# Substitutions in a nanobody against a YdhG-like protein

The target is a YdhG-like domain-containing protein from Bacillota.

Target sequence: MGYFSEYLNTIEQPEHRQKMEHIFDWIDITFPELDKVIKWNQPMYTHHGTYIIGFSKAKAHMSVNPEAAGMKPFIKRFEKDGYTFTENLFRIKWTDEVDYELLKDIIEYNLKDKAETTTFWRHYK

Starting nanobody, numbered sequentially along the chain: EVQLVESGGGLVQPGGSLRLSCAASGFTISKDLMSWVRQAPGKGLEWIGRIDNDGDIYYNPSLKSLVTISRDNSKNTLYLQMNSLRAEDTATYYCARLPLTLTSSHKNKIIWGQGTTVTVSS

In silico complex, binder last:
Amino acid sequence: MGYFSEYLNTIEQPEHRQKMEHIFDWIDITFPELDKVIKWNQPMYTHHGTYIIGFSKAKAHMSVNPEAAGMKPFIKRFEKDGYTFTENLFRIKWTDEVDYELLKDIIEYNLKDKAETTTFWRHYK
Amino acid sequence: EVQLVESGGGLVQPGGSLRLSCAASGFTISKDLMSWVRQAPGKGLEWIGRIDNDGDIYYNPSLKSLVTISRDNSKNTLYLQMNSLRAEDTATYYCARLPLTLTSSHKNKIIWGQGTTVTVSS
């Protein structure tokens, strides 16, 4: 039973629940150094107390939030691959396959960029 | 079918060395992420390391001096070399396939091997 099991149980559609569960399992094994928290009813991964990446759900998609600074290096990639996104997050439709290479690159970018960050959020720059 | 089969476990004396193999079938190991993980009796899973599709290798810092991960793409086989083994290295050792690139809709699952047992005892 994983740390996010209660959050996953709030997802009514089984296919949506399975997709998020697969993502969490993948992150847990690929990045075993990350810690898990739930804040504001959202599953989040942290490293030494700093936020790395977080997730939320909606009817047609899930959202992935790596902070605005974590979005910037990937904007052209989001545009090329047809993602909808804001300054702070991008969306994965429940009907789409997950691009784990993109997730890996985003998490690795934030781990490197925030290697010396001691606060939960980045300071705005 | 997609399958991972570990081999090479057994009894080894403290200070000894052992090389584990993980033979993959049904997919190409160089296109995904491959990990070694172990579980000591009565303990949780402990990550050993990962080899990425581009060949970069990452290790658990506490095990880095004891282990070497490699792969032979022509044999579709992942390896774990372990040296200077101690009683605390007694565990079942698993390999795992972690999906990476987008493929058609049929193989986005983490695949585990059955495991191979290493016992370090005098």

All structures and binding effects described here are computed, and none has been measured in a lab.

## D52T

Against the target, the D52T variant is predicted to perform far worse than its parent, the starting nanobody. In the parent, CDR2 residue D52 forms a salt bridge with target K104, although it also lies near the like-charged target E108. Threonine removes that possible repulsion but gives up the salt bridge, and the variant has no reliably modelled binding mode. The attraction to the lysine probably outweighs the cost of the nearby glutamate.

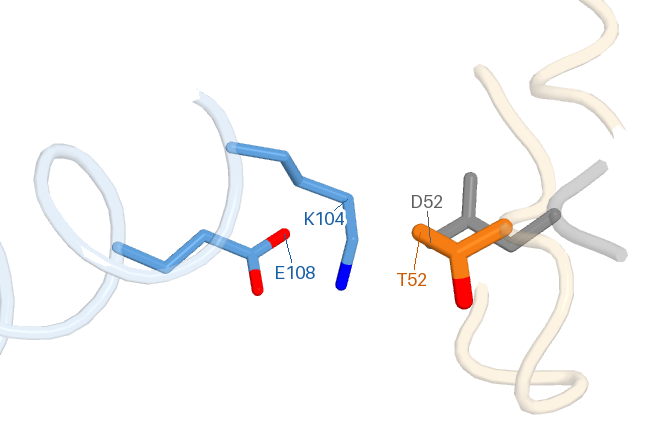
D52T beside target K104 and E108, with the old side chain in gray, the new one in orange and target residues in blue. Only one of the repeated predictions is pictured each time, with dashes for its possible hydrogen bonds; the description keeps to bonds found in a majority of the models.

## I110E

If I110E is introduced into the binder, binding is expected to weaken sharply. I110, in CDR3, rests against D25, W26 and I29 on a target helix, whereas the glutamate variant cannot be placed with confidence. A likely reason is that it brings a negative charge to a largely hydrophobic patch whose aspartate would also repel it.

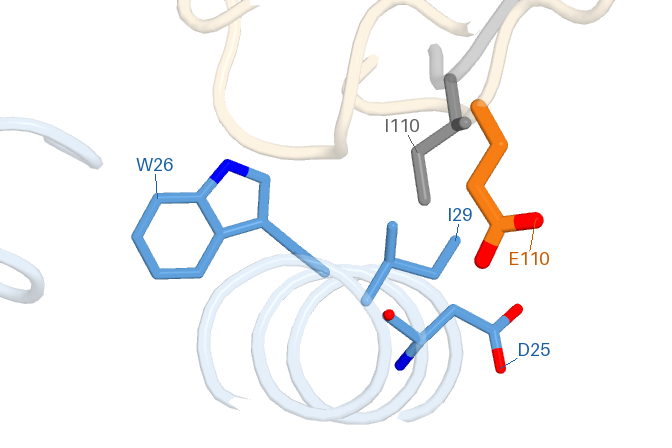
I110E overlaid on the parent's pose, with target D25, W26 and I29.

## I110V

The binder with I110V is a much stronger predicted hit than the parent. Valine is hydrophobic and β-branched like isoleucine, but one carbon smaller. It stays against target D25 and W26 and no longer reaches I29. Nearby, the backbone of binder N108 gains a hydrogen bond to target Y100, which suggests that the smaller side chain lets CDR3 settle into a better position. This variant becomes the parent.

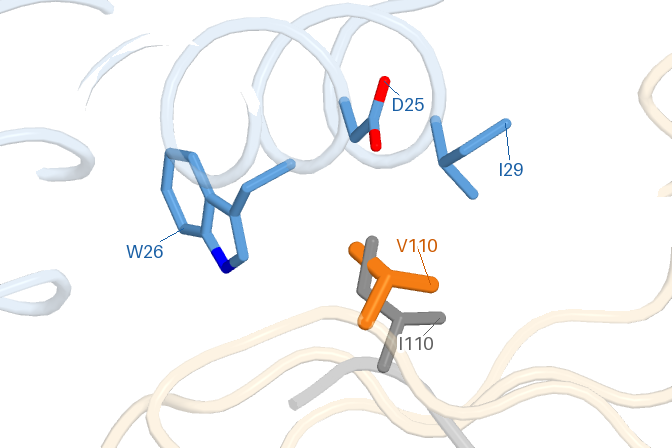
I110V with target D25, W26 and I29.

## N108G

N108G, applied to this new parent, yields a tighter predicted binder. In CDR3, N108 hydrogen-bonds to target E97, leans on target Y100 and bonds to that tyrosine through its backbone. Glycine keeps only the backbone bond, so the contacts alone do not explain the gain. It may relieve strain in the loop, since it can adopt backbone angles that are costly for other residues. N108G is carried forward alongside I110V.

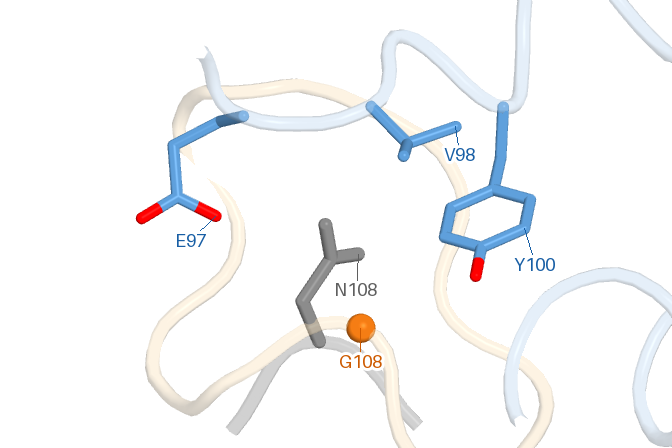
N108G with target E97, V98 and Y100.

## P99Y

For P99Y, the computed binding verdict is strongly unfavorable. The parent's P99, in CDR3, nestles against target W26 and Y100, and its backbone accepts a hydrogen bond from W26. No convincing complex emerges with tyrosine. An aromatic ring might seem a good partner for these residues, but it adds considerable bulk and removes proline's backbone constraint, and either could upset the fit.

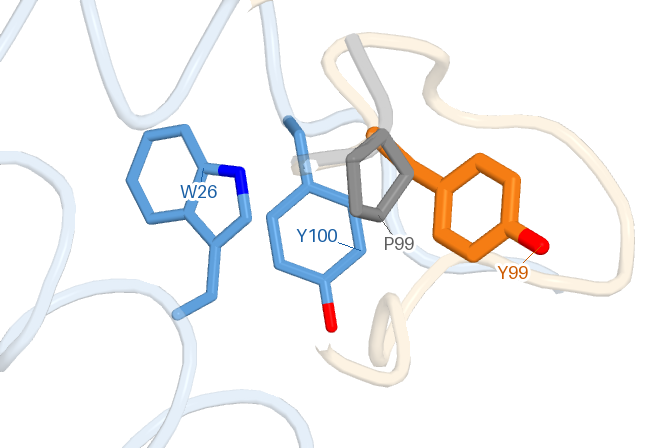
P99Y superimposed on the parent's pose, with target W26 and Y100.

## R50T

The R50T variant performs far worse than the parent in the predictions. R50, in CDR2, lies against target T30 and hydrogen-bonds to its backbone, while sitting close to the positive charge of target K104. With threonine, the binder's placement becomes uncertain. The short side chain probably cannot reach T30, and relief from charge repulsion does not appear to compensate.

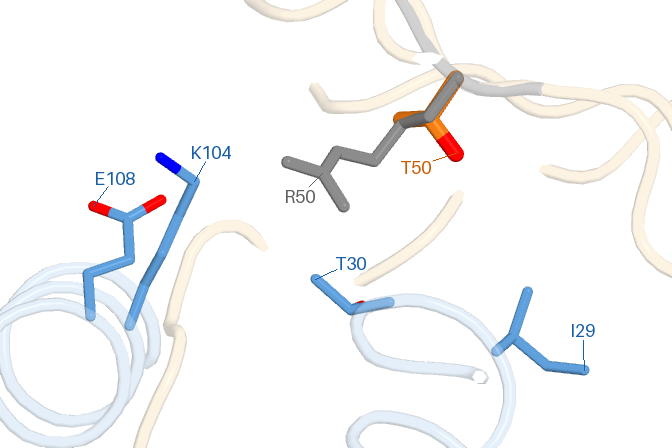
R50T overlaid on the parent's pose, with target I29, T30, K104 and E108.

## L98I

Introducing L98I is predicted to weaken binding greatly relative to the parent. CDR3 residue L98 makes hydrophobic contact with target W26 and I29, and the isoleucine variant has no dependable docking arrangement. The two side chains have the same size and similar hydrophobicity, so shape is the likely issue. Branching closer to the backbone may spoil the packing or shift the loop.

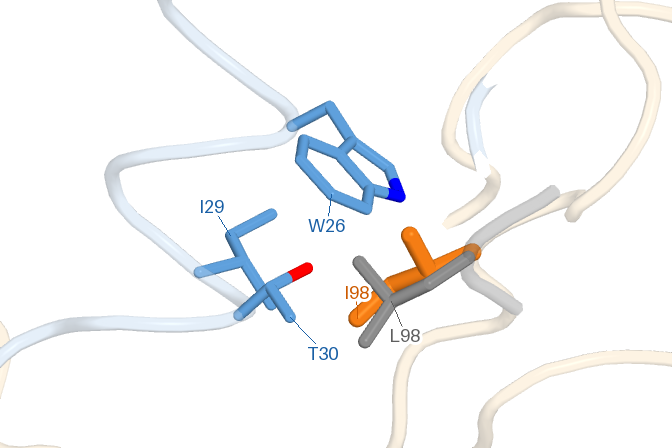
L98I with target W26, I29 and T30.

## G108I

The binder with G108I comes out as a much weaker predicted hit than the parent. G108 engages target Y100 through a backbone hydrogen bond. Isoleucine could in principle make the same bond, but the modelled complex is too uncertain to tell. Its bulky, β-branched side chain may disfavor the loop shape that glycine allows.

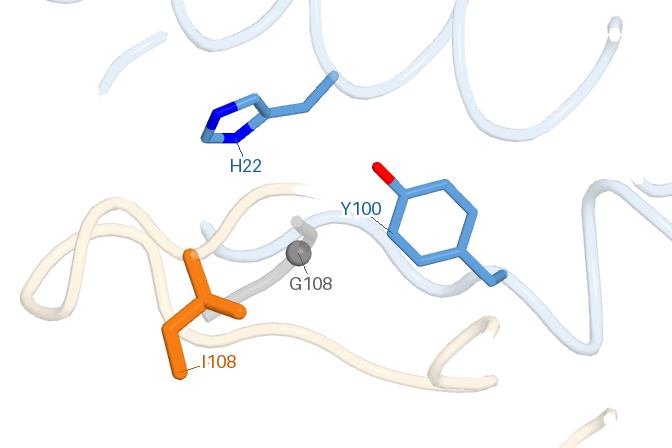
G108I placed on the parent's pose, with target H22 and Y100.

## K109S

Applied to the parent, K109S yields a far looser binder in the model. K109, in CDR3, lies against target H22 and has no salt bridge with the target. The serine variant finds no well-defined position. Lysine's long hydrocarbon stem may be serving as a packing surface here, which serine is too short to supply.

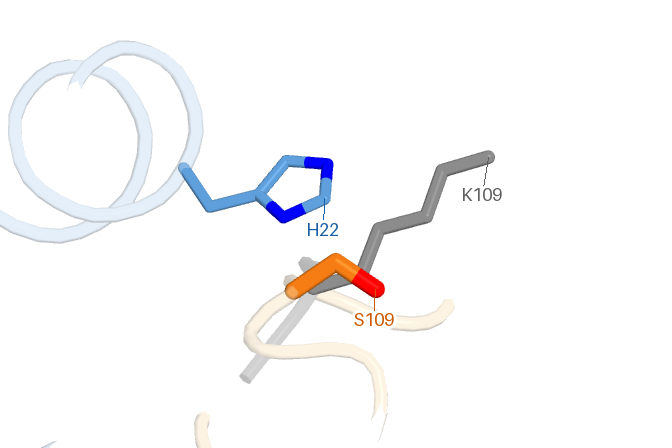
K109S with target H22.

## L98Y

Looking at L98Y, the predicted effect on binding is heavily unfavorable. The parent's leucine fits against target W26 and I29, but with tyrosine there is no trustworthy picture of the interface. The larger ring and its polar hydroxyl may be hard to accommodate. Together with L98I, this suggests that the site needs leucine's shape as well as its hydrophobicity.

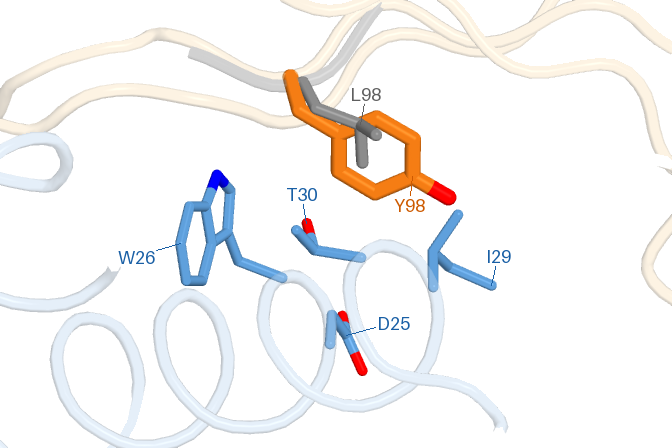
L98Y overlaid on the parent's pose, with target D25, W26, I29 and T30.

## R50N

Against the target, the R50N variant is computed to fare far worse than the parent. Asparagine can donate hydrogen bonds, but it is much shorter than the arginine that touches target T30 and bonds to its backbone. As with threonine, no clear binding mode is found. Both results point to reach as an important part of what binder R50 provides.

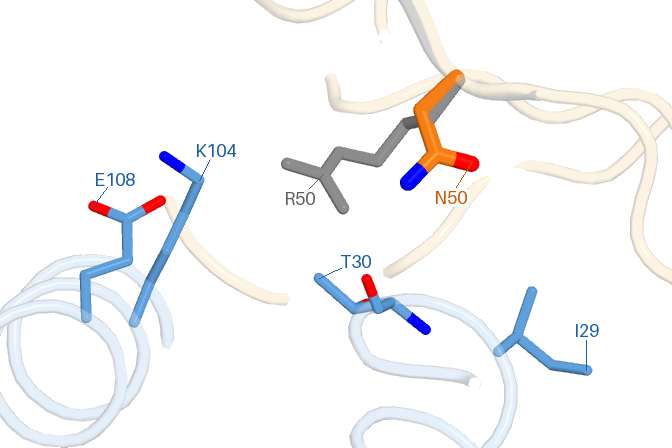
R50N superimposed on the parent's pose, with target I29, T30, K104 and E108.

## G108A

If G108A goes into the parent, predicted binding drops steeply. Alanine retains glycine's backbone hydrogen bond to target Y100, so no lost contact accounts for the drop. One possibility is that even a methyl group strains this part of CDR3.

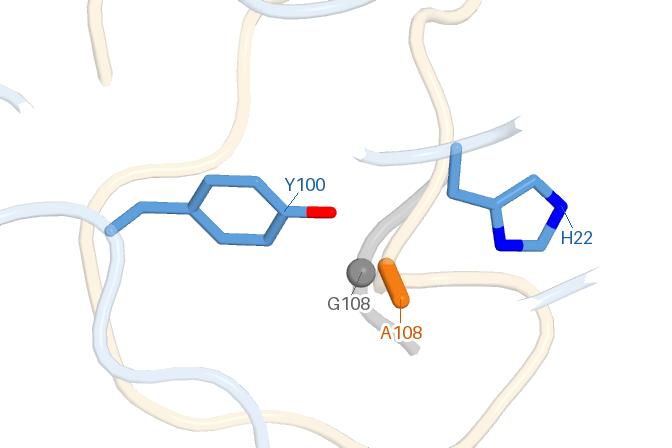
G108A with target H22 and Y100.

## G108S

With G108S, the binder is modelled as a far weaker hit than the parent. Serine keeps the backbone hydrogen bond to target Y100 and adds a hydrogen bond to target H22, so the contacts by themselves would suggest an improvement. As with alanine, the cost may lie in loop geometry, which an extra polar contact does not necessarily repay.

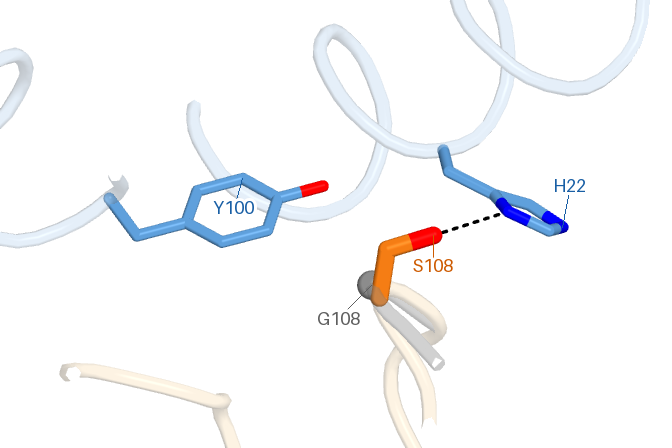
G108S with target H22 and Y100.

## G108W

G108W yields a binder expected to be much looser than the parent. With tryptophan the complex is poorly defined, leaving it unclear whether the backbone bond to target Y100 survives. Crowding is plausible, but small side chains also do badly here, so the loss of glycine's backbone freedom is the simpler common explanation.

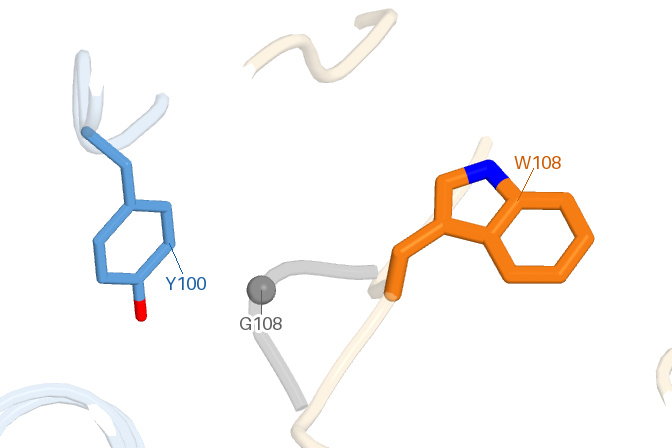
G108W placed on the parent's pose, with target Y100.

## L100F

For L100F, the modelled verdict is strongly unfavorable compared with the parent. Binder L100, in CDR3, rests on target E101, and their backbones share a hydrogen bond. The phenylalanine variant cannot be positioned reliably. Its larger, rigid ring may prevent the close approach that this backbone pairing requires.

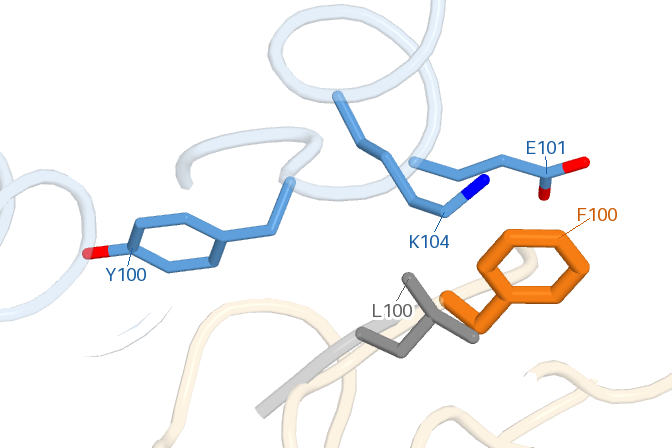
L100F with target Y100, E101 and K104.

## P99M

The P99M variant is predicted to perform far worse than the parent. Methionine is hydrophobic and flexible, yet no credible interface replaces proline's packing against target W26 and Y100 and its backbone bond to W26. Since both an aromatic ring and a flexible chain fare poorly, proline's compact shape and its restraint on the backbone are probably what count.

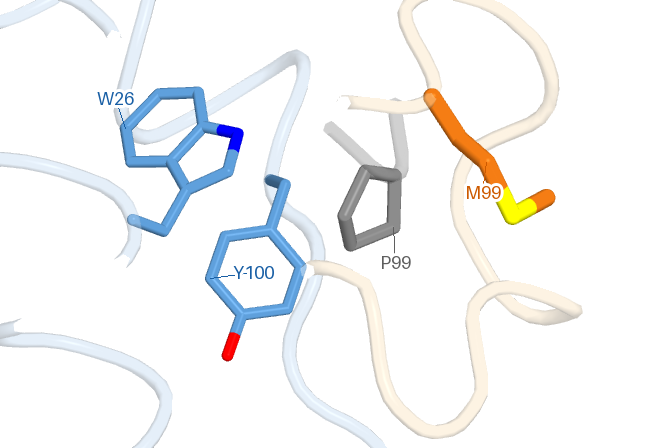
P99M overlaid on the parent's pose, with target W26 and Y100.

## The design with I110V and N108G

The best design overall carries I110V and N108G. It is predicted to bind far better than the starting nanobody, although confidence in its modelled interface is only moderate.

Final sequence: EVQLVESGGGLVQPGGSLRLSCAASGFTISKDLMSWVRQAPGKGLEWIGRIDNDGDIYYNPSLKSLVTISRDNSKNTLYLQMNSLRAEDTATYYCARLPLTLTSSHKGKVIWGQGTTVTVSS

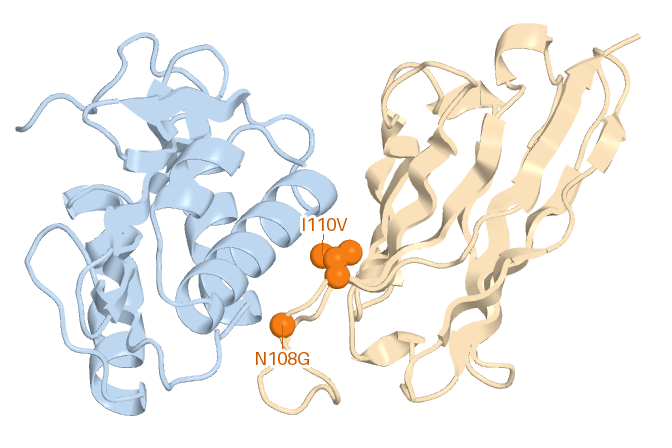
The whole final complex, with the target in pale blue, the binder in pale orange and the substituted positions, I110V and N108G, as orange spheres.

## What this target wants from a binder

The predictions favor a closely fitted, mostly hydrophobic CDR3 over the target's helical surface around W26, I29 and Y100. On the binder, that means leucine at 98, proline at 99 and leucine at 100, with backbone hydrogen bonds from P99 to target W26 and from L100 to target E101. Position 110 does best with a small hydrophobic residue, valine over isoleucine. Position 108 prefers glycine to every alternative tried, and position 109 prefers the long lysine to serine beside target H22.

In CDR2, the predictions favor a long hydrogen-bond donor, R50, reaching the backbone of target T30, and an acidic D52 paired with target K104. Binder L33, W47, L102 and W112 also touch the target, at K104, P32, E97 and I29 respectively, but their preferences are untested.

The modelled results argue against aromatic residues at binder positions 98 to 100, β-branching at 98, a flexible replacement for P99, any side chain at 108 and a negative charge at 110. They also discourage trading R50 or D52 for short neutral residues, because the contacts each makes appear to be worth more than relief from a nearby like charge.